Substitutions in a nanobody directed at a glutaredoxin domain

The site on this glutaredoxin domain-containing protein poses a problem of mixed chemistry. Its loops and helices set aromatic and other nonpolar side chains beside charged groups and polar backbone, so a binder must cover the former without leaving the latter buried and unpaired.

Target sequence: MKVKVYSTEWCPWCTKVKEWLKENKVKFEEKNVGEDQKAAIEMIEKTGQRGVPVTIYTDKKGKENVIIGYNVAELEKIKG

Starting nanobody (VHH) sequence: EVQLVESGGGLVQAGDSLRLSCTASGRSIDDYAVAWFRQAPGKEREFVSVISALGGKTDYADSVRGRFSISADSAKNTVYLQMNSLKPEDTAVYYCAVIDLRWVRNVRLVGAYDHWGQGTQVTVSS

Nothing here is measured; all structures and effects on binding are computed. Numbering is sequential along each chain, not by an antibody scheme, and residues belong to the binder unless assigned to the target. The starting nanobody, which has no reliably predicted position on the target, is the first working design.

1. With A33V and V107P, the binder is predicted to hold the target far more firmly. A defined complex emerges, with V33 in CDR1 and P107 in CDR3 both against target W10. Valine adds nonpolar surface for the indole ring, and proline may also stiffen its loop, although their contributions cannot be separated. Both are carried forward.

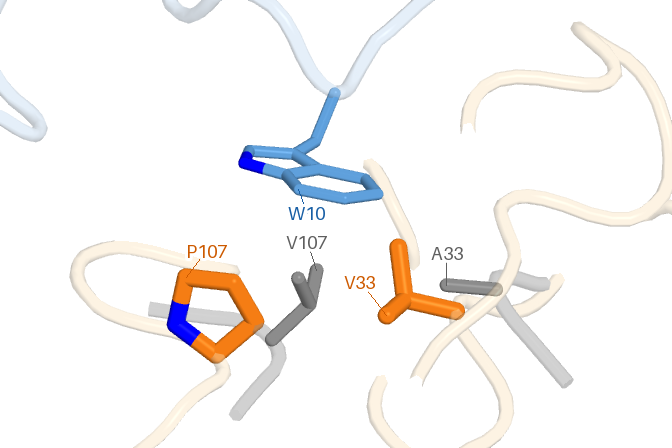
V107P and A33V beside target W10, with old side chains in gray, new ones in orange and target residues in blue. Only one of the repeated predictions is pictured each time, with dashes for its possible hydrogen bonds; only those that persist from model to model count as bonds in the text.

2. The computed outcome of I51V, L54H, T58V and P107L is a large loss of binding. In the working design, L54 in CDR2 covers target P12 and W13, while P107 meets target W10, which I51 and T58 only graze. The variant cannot be placed reliably, perhaps because histidine is more polar or leucine lacks proline's rigidity. It is discarded.

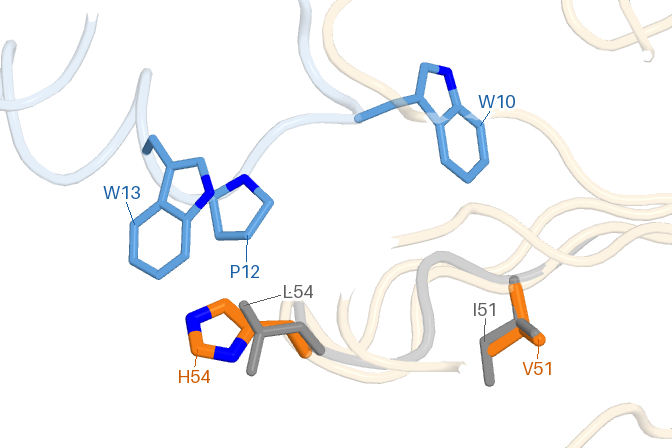
L54H and I51V, overlaid on the earlier design's pose, near target W10, P12 and W13.

3. The binder is altered by S52G, G55L, D59N and L101I, and its modelled grip is thereby loosened. G52 loses serine's hydrogen bond to the backbone of target W10, although N59 still meets that residue. I101 keeps target P12 but loses target C11, and L54 leaves target W13. Closer contact between L55 and target P12 apparently fails to compensate, and the working design stands.

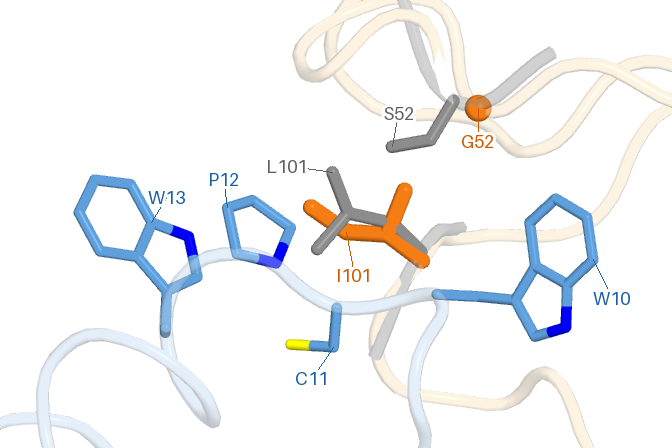
L101I and S52G with target W10, C11, P12 and W13.

4. The W103Y and R105T variant will presumably bind on par with the working design. R105 in CDR3 lies along target V33 and G34 and hydrogen-bonds to the backbone of target R50, whereas the shorter threonine only skims target G34. Y103, however, rests against target R50 and G51, where tryptophan merely brushed the glycine. Gain and loss may cancel, and neither substitution is kept.

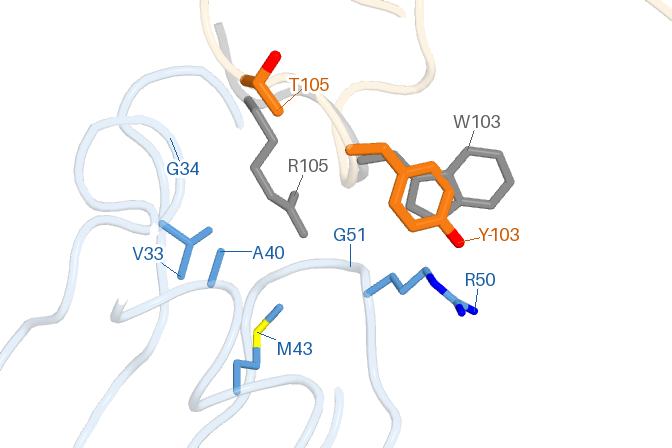
R105T and W103Y with target V33, G34, R50 and G51.

5. With V34I and R105G, the binder is expected to hold the target far less firmly, and its placement becomes uncertain. V34 has no steady target contact, so removal of the arginine's packing and hydrogen bond is the more direct explanation, though isoleucine could disturb the nanobody itself. Both are dropped.

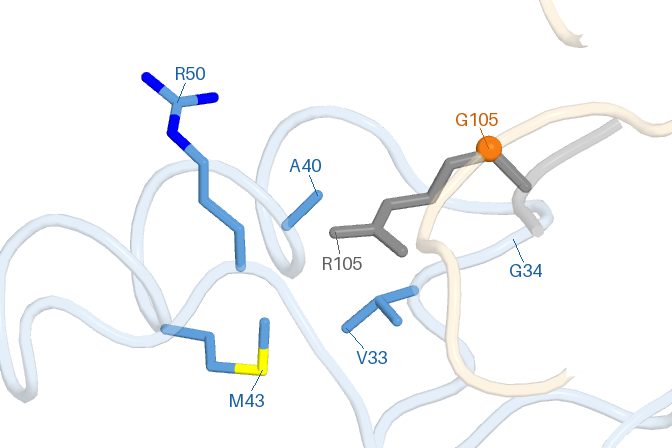
R105G near target V33, G34, A40, M43 and R50.

6. The predicted outcome of V50S, G55F, L101F and R102K is a large loss of binding. Beforehand, V50 meets target W10, L101 covers target C11 and P12, G55 grazes that proline, and R102 forms a backbone-to-backbone hydrogen bond with target V52. Serine could make the tryptophan's surroundings too polar, but no dependable complex remains to identify the cause. The set is rejected.

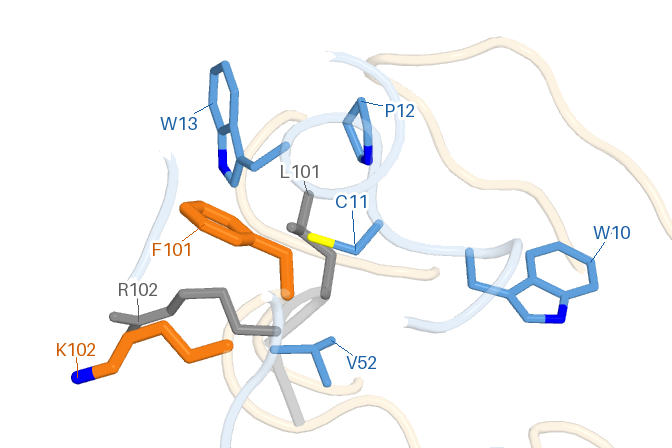
L101F and R102K, overlaid on the earlier design's pose, near target C11, P12, W13 and V52.

7. The binder is altered by S52L, K57R, V104F and R105G. Its predicted grip is greatly loosened, with no settled orientation. The substitutions remove the side chains that hydrogen-bond to the backbone of target W10 and R50, and enlarge positions 57 and 104, which both adjoin that tryptophan. Lost bonds and crowding are each plausible, and the working design is retained.

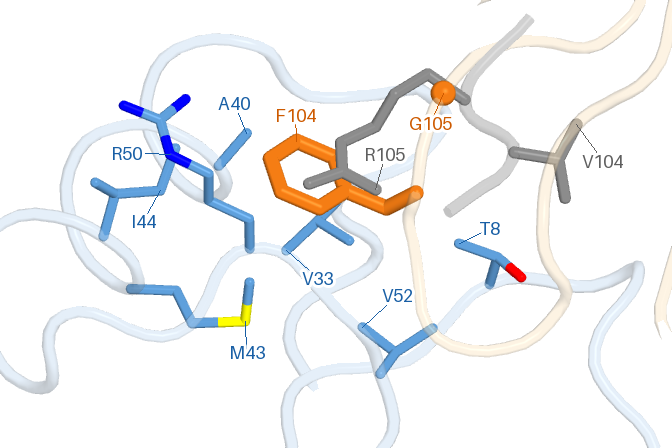
V104F and R105G near target T8, V33, R50 and V52.

8. The L101E, V104Y, P107V and R108P variant will presumably bind much more weakly than the working design. No clear complex forms in the model. Glutamate puts a charge where leucine covered target C11 and P12, and two neighbors of target W10, V104 and P107, change shape. R108 has no lasting contact, but proline there could redirect CDR3. None is adopted.

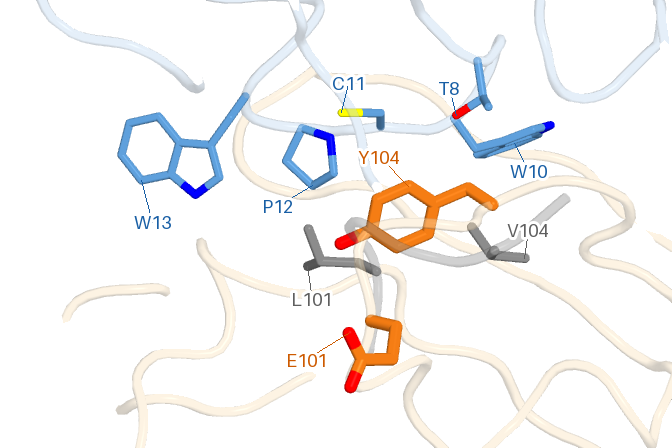
V104Y and L101E near target T8, W10, C11 and P12.

9. With K57R and R105G, the binder is modelled as holding the target far less firmly, without a reliable position. K57 lies against target E9 and W10 and forms a salt bridge with the glutamate. Arginine preserves that positive charge, so suspicion falls mainly on G105, which removes a contacting side chain and may make CDR3 more flexible. The pair is discarded.

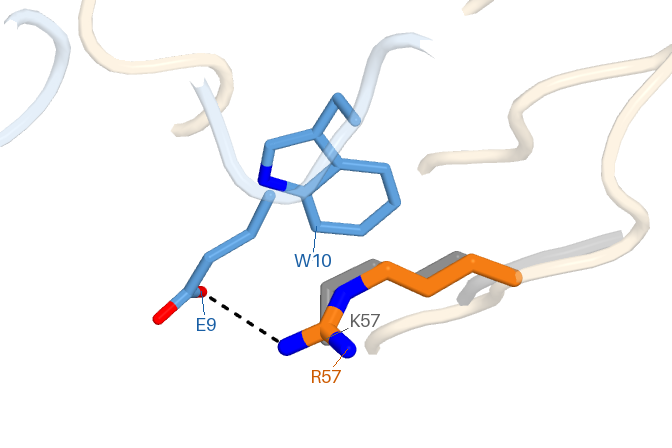
K57R beside target E9 and W10.

10. The computed outcome of S52Q, K57R, L101F and A112S is a large gain in binding. F101 retains leucine's contacts with target C11 and P12 and also reaches target W13, suggesting that a broad aromatic face suits this nonpolar patch. Q52 gives up serine's hydrogen bond but spans target W10 and P12. R57 preserves the salt bridge to target E9, and position 112 still makes no steady contact. Target W13 also gains R102 as a neighbor while losing L54. No substitution can be credited alone, and all four enter the working design.

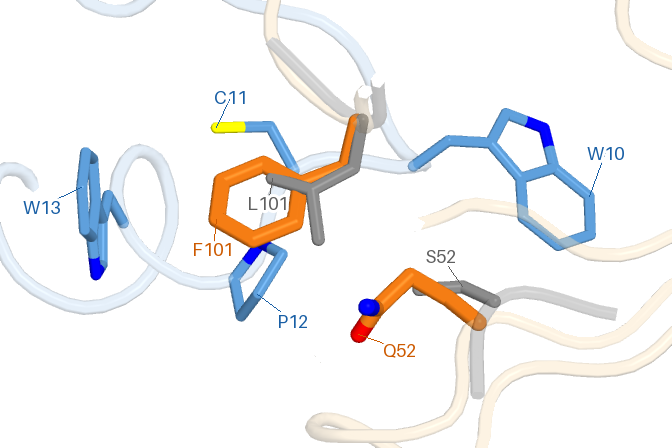
L101F and S52Q with target W10, C11, P12 and W13.

11. The binder is altered by R57K, W103Y, R105G and S112A, and its expected grip is sharply loosened. K57 maintains the salt bridge to target E9, Y103 settles against target R50 and G51, and A112 stays clear of the interface. G105 loses target V33 and the hydrogen bond to target R50, and scarcely reaches target G34. This is the likeliest cause, since every variant with R105G so far fares poorly. The working design stands.

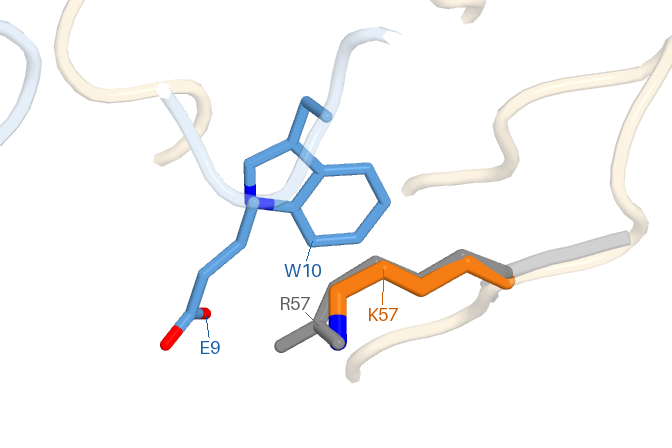
R57K beside target E9 and W10.

12. The R57Y and R105K variant will presumably bind much more weakly than the working design, and its position is unresolved. Tyrosine cannot supply the salt bridge to target E9. Lysine keeps the charge at 105 but lacks arginine's flat guanidinium group, and may bond less well to the backbone of target R50. Either could matter, and neither is kept.

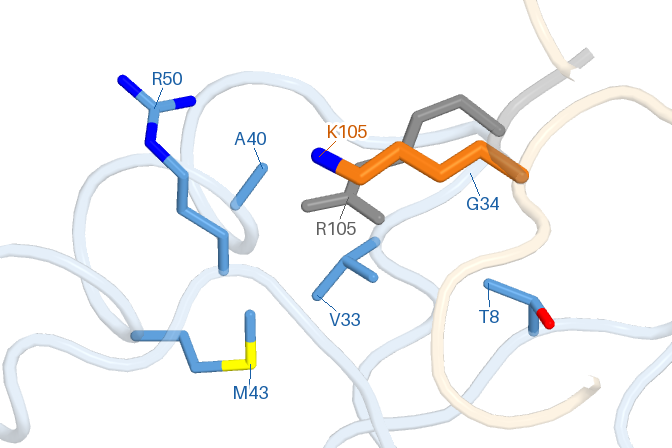
R105K near target V33, G34 and R50.

13. With I51R and R102F, the binder is predicted to hold the target far less firmly, with no trustworthy placement. I51 only brushes target W10, but this position usually faces the nanobody core, where charge is costly. R102 lies against target W13 and bonds to target V52 through its backbone, which phenylalanine could in principle also do. The contacts leave the cause open, and both are dropped.

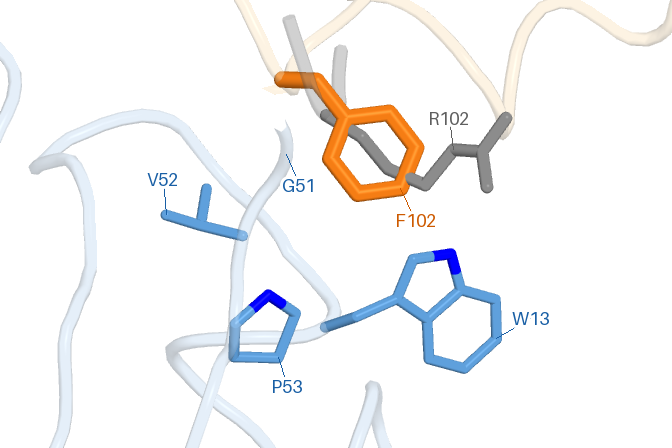
R102F near target W13, G51, V52 and P53.

14. The modelled outcome of V50I and R102E is a large loss of binding. I50 still meets target W10, and E102 retains the backbone hydrogen bond to target V52 but loses target W13. An indole face generally favors arginine over a carboxylate, which may explain the result, although added bulk at 50 is not excluded. The variant is set aside.

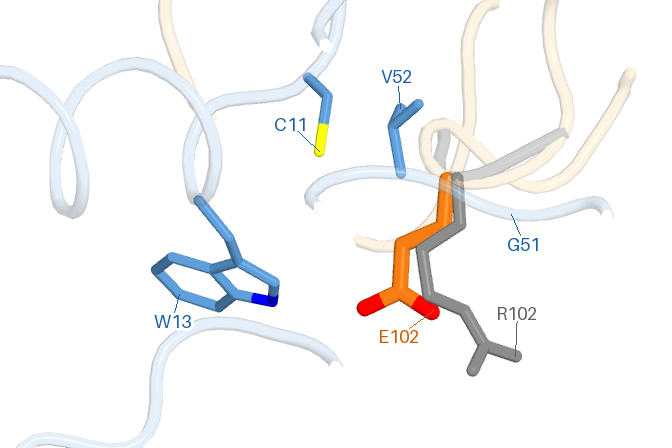
R102E with target C11, W13, G51 and V52.

15. The binder is altered by Q52L, F101E, V104Y and P107V. Its computed grip is greatly loosened, leaving no well-defined complex. Q52, V104 and P107 all border target W10 in the working design, and F101 covers target C11, P12 and W13. Reshaping the tryptophan's pocket while charging the adjacent contact probably disrupts both regions. Nothing is carried forward.

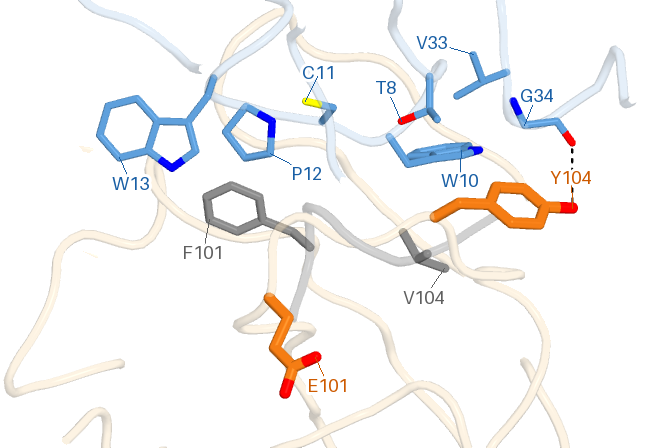
V104Y and F101E near target W10, C11, P12 and W13.

16. The I51L, R57L, F101D and W103E variant will presumably bind far more weakly than the working design. L57 keeps target W10 but loses the salt bridge to target E9, and the small, charged D101 retains only target P12. Positions 51 and 103 remain marginal contacts. L54 regains target W13, apparently too little to offset the lost charge pairing and nonpolar cover, and the set is rejected.

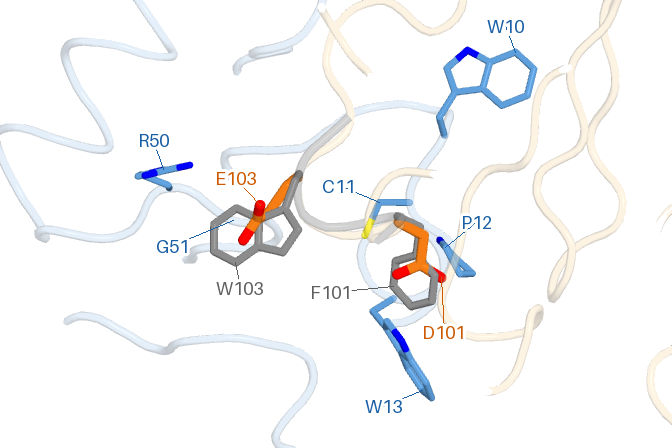
F101D and W103E with target C11, P12, W13, R50 and G51.

17. With V50I, D59Y, F101E and P107T, the binder is expected to hold the target far less firmly, and it cannot be positioned with confidence. V50, D59 and P107 all flank target W10, so their replacements may crowd or distort its pocket. Glutamate at 101 again offers charge to a nonpolar patch. The working design is unchanged.

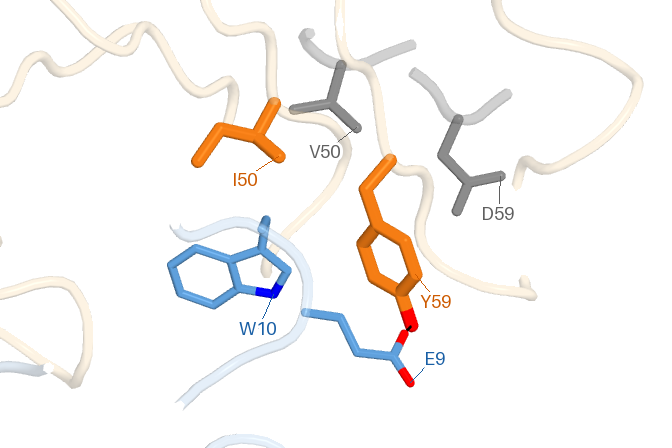
D59Y and V50I beside target E9 and W10.

The best design overall comes from trial 10 and carries A33V, S52Q, K57R, L101F, V107P and A112S. It is predicted to bind far better than the start, with moderate confidence in its interface.

Final sequence: EVQLVESGGGLVQAGDSLRLSCTASGRSIDDYVVAWFRQAPGKEREFVSVIQALGGRTDYADSVRGRFSISADSAKNTVYLQMNSLKPEDTAVYYCAVIDFRWVRNPRLVGSYDHWGQGTQVTVSS

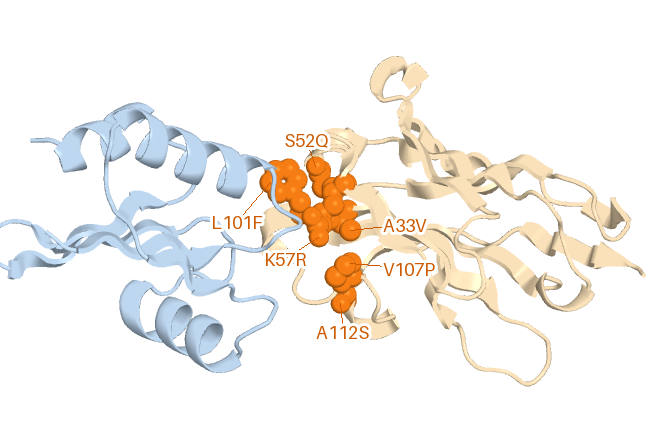
The final complex, with the target in pale blue, the binder in pale orange and side chains that differ from the start as orange spheres.

The predictions favor a binder that surrounds target W10 using all three CDRs: compact nonpolar side chains at V33, V50, V104 and P107, bordered by Q52, R57 and D59. They favor an aromatic ring at 101 over target C11, P12 and W13, with L54 also covering the proline, and a positive charge at 57 opposite target E9. Arginine suits position 102, where it meets target W13 while its backbone pairs with target V52. It also suits 105, beside target V33, G34 and the backbone of target R50, although threonine is tolerated there together with Y103. Because every trial combines substitutions, these preferences are inferences. On that basis, the predictions argue against acidic residues at 101 or 102, glycine at 105, an uncharged residue at 57, and added bulk at the compact positions around target W10.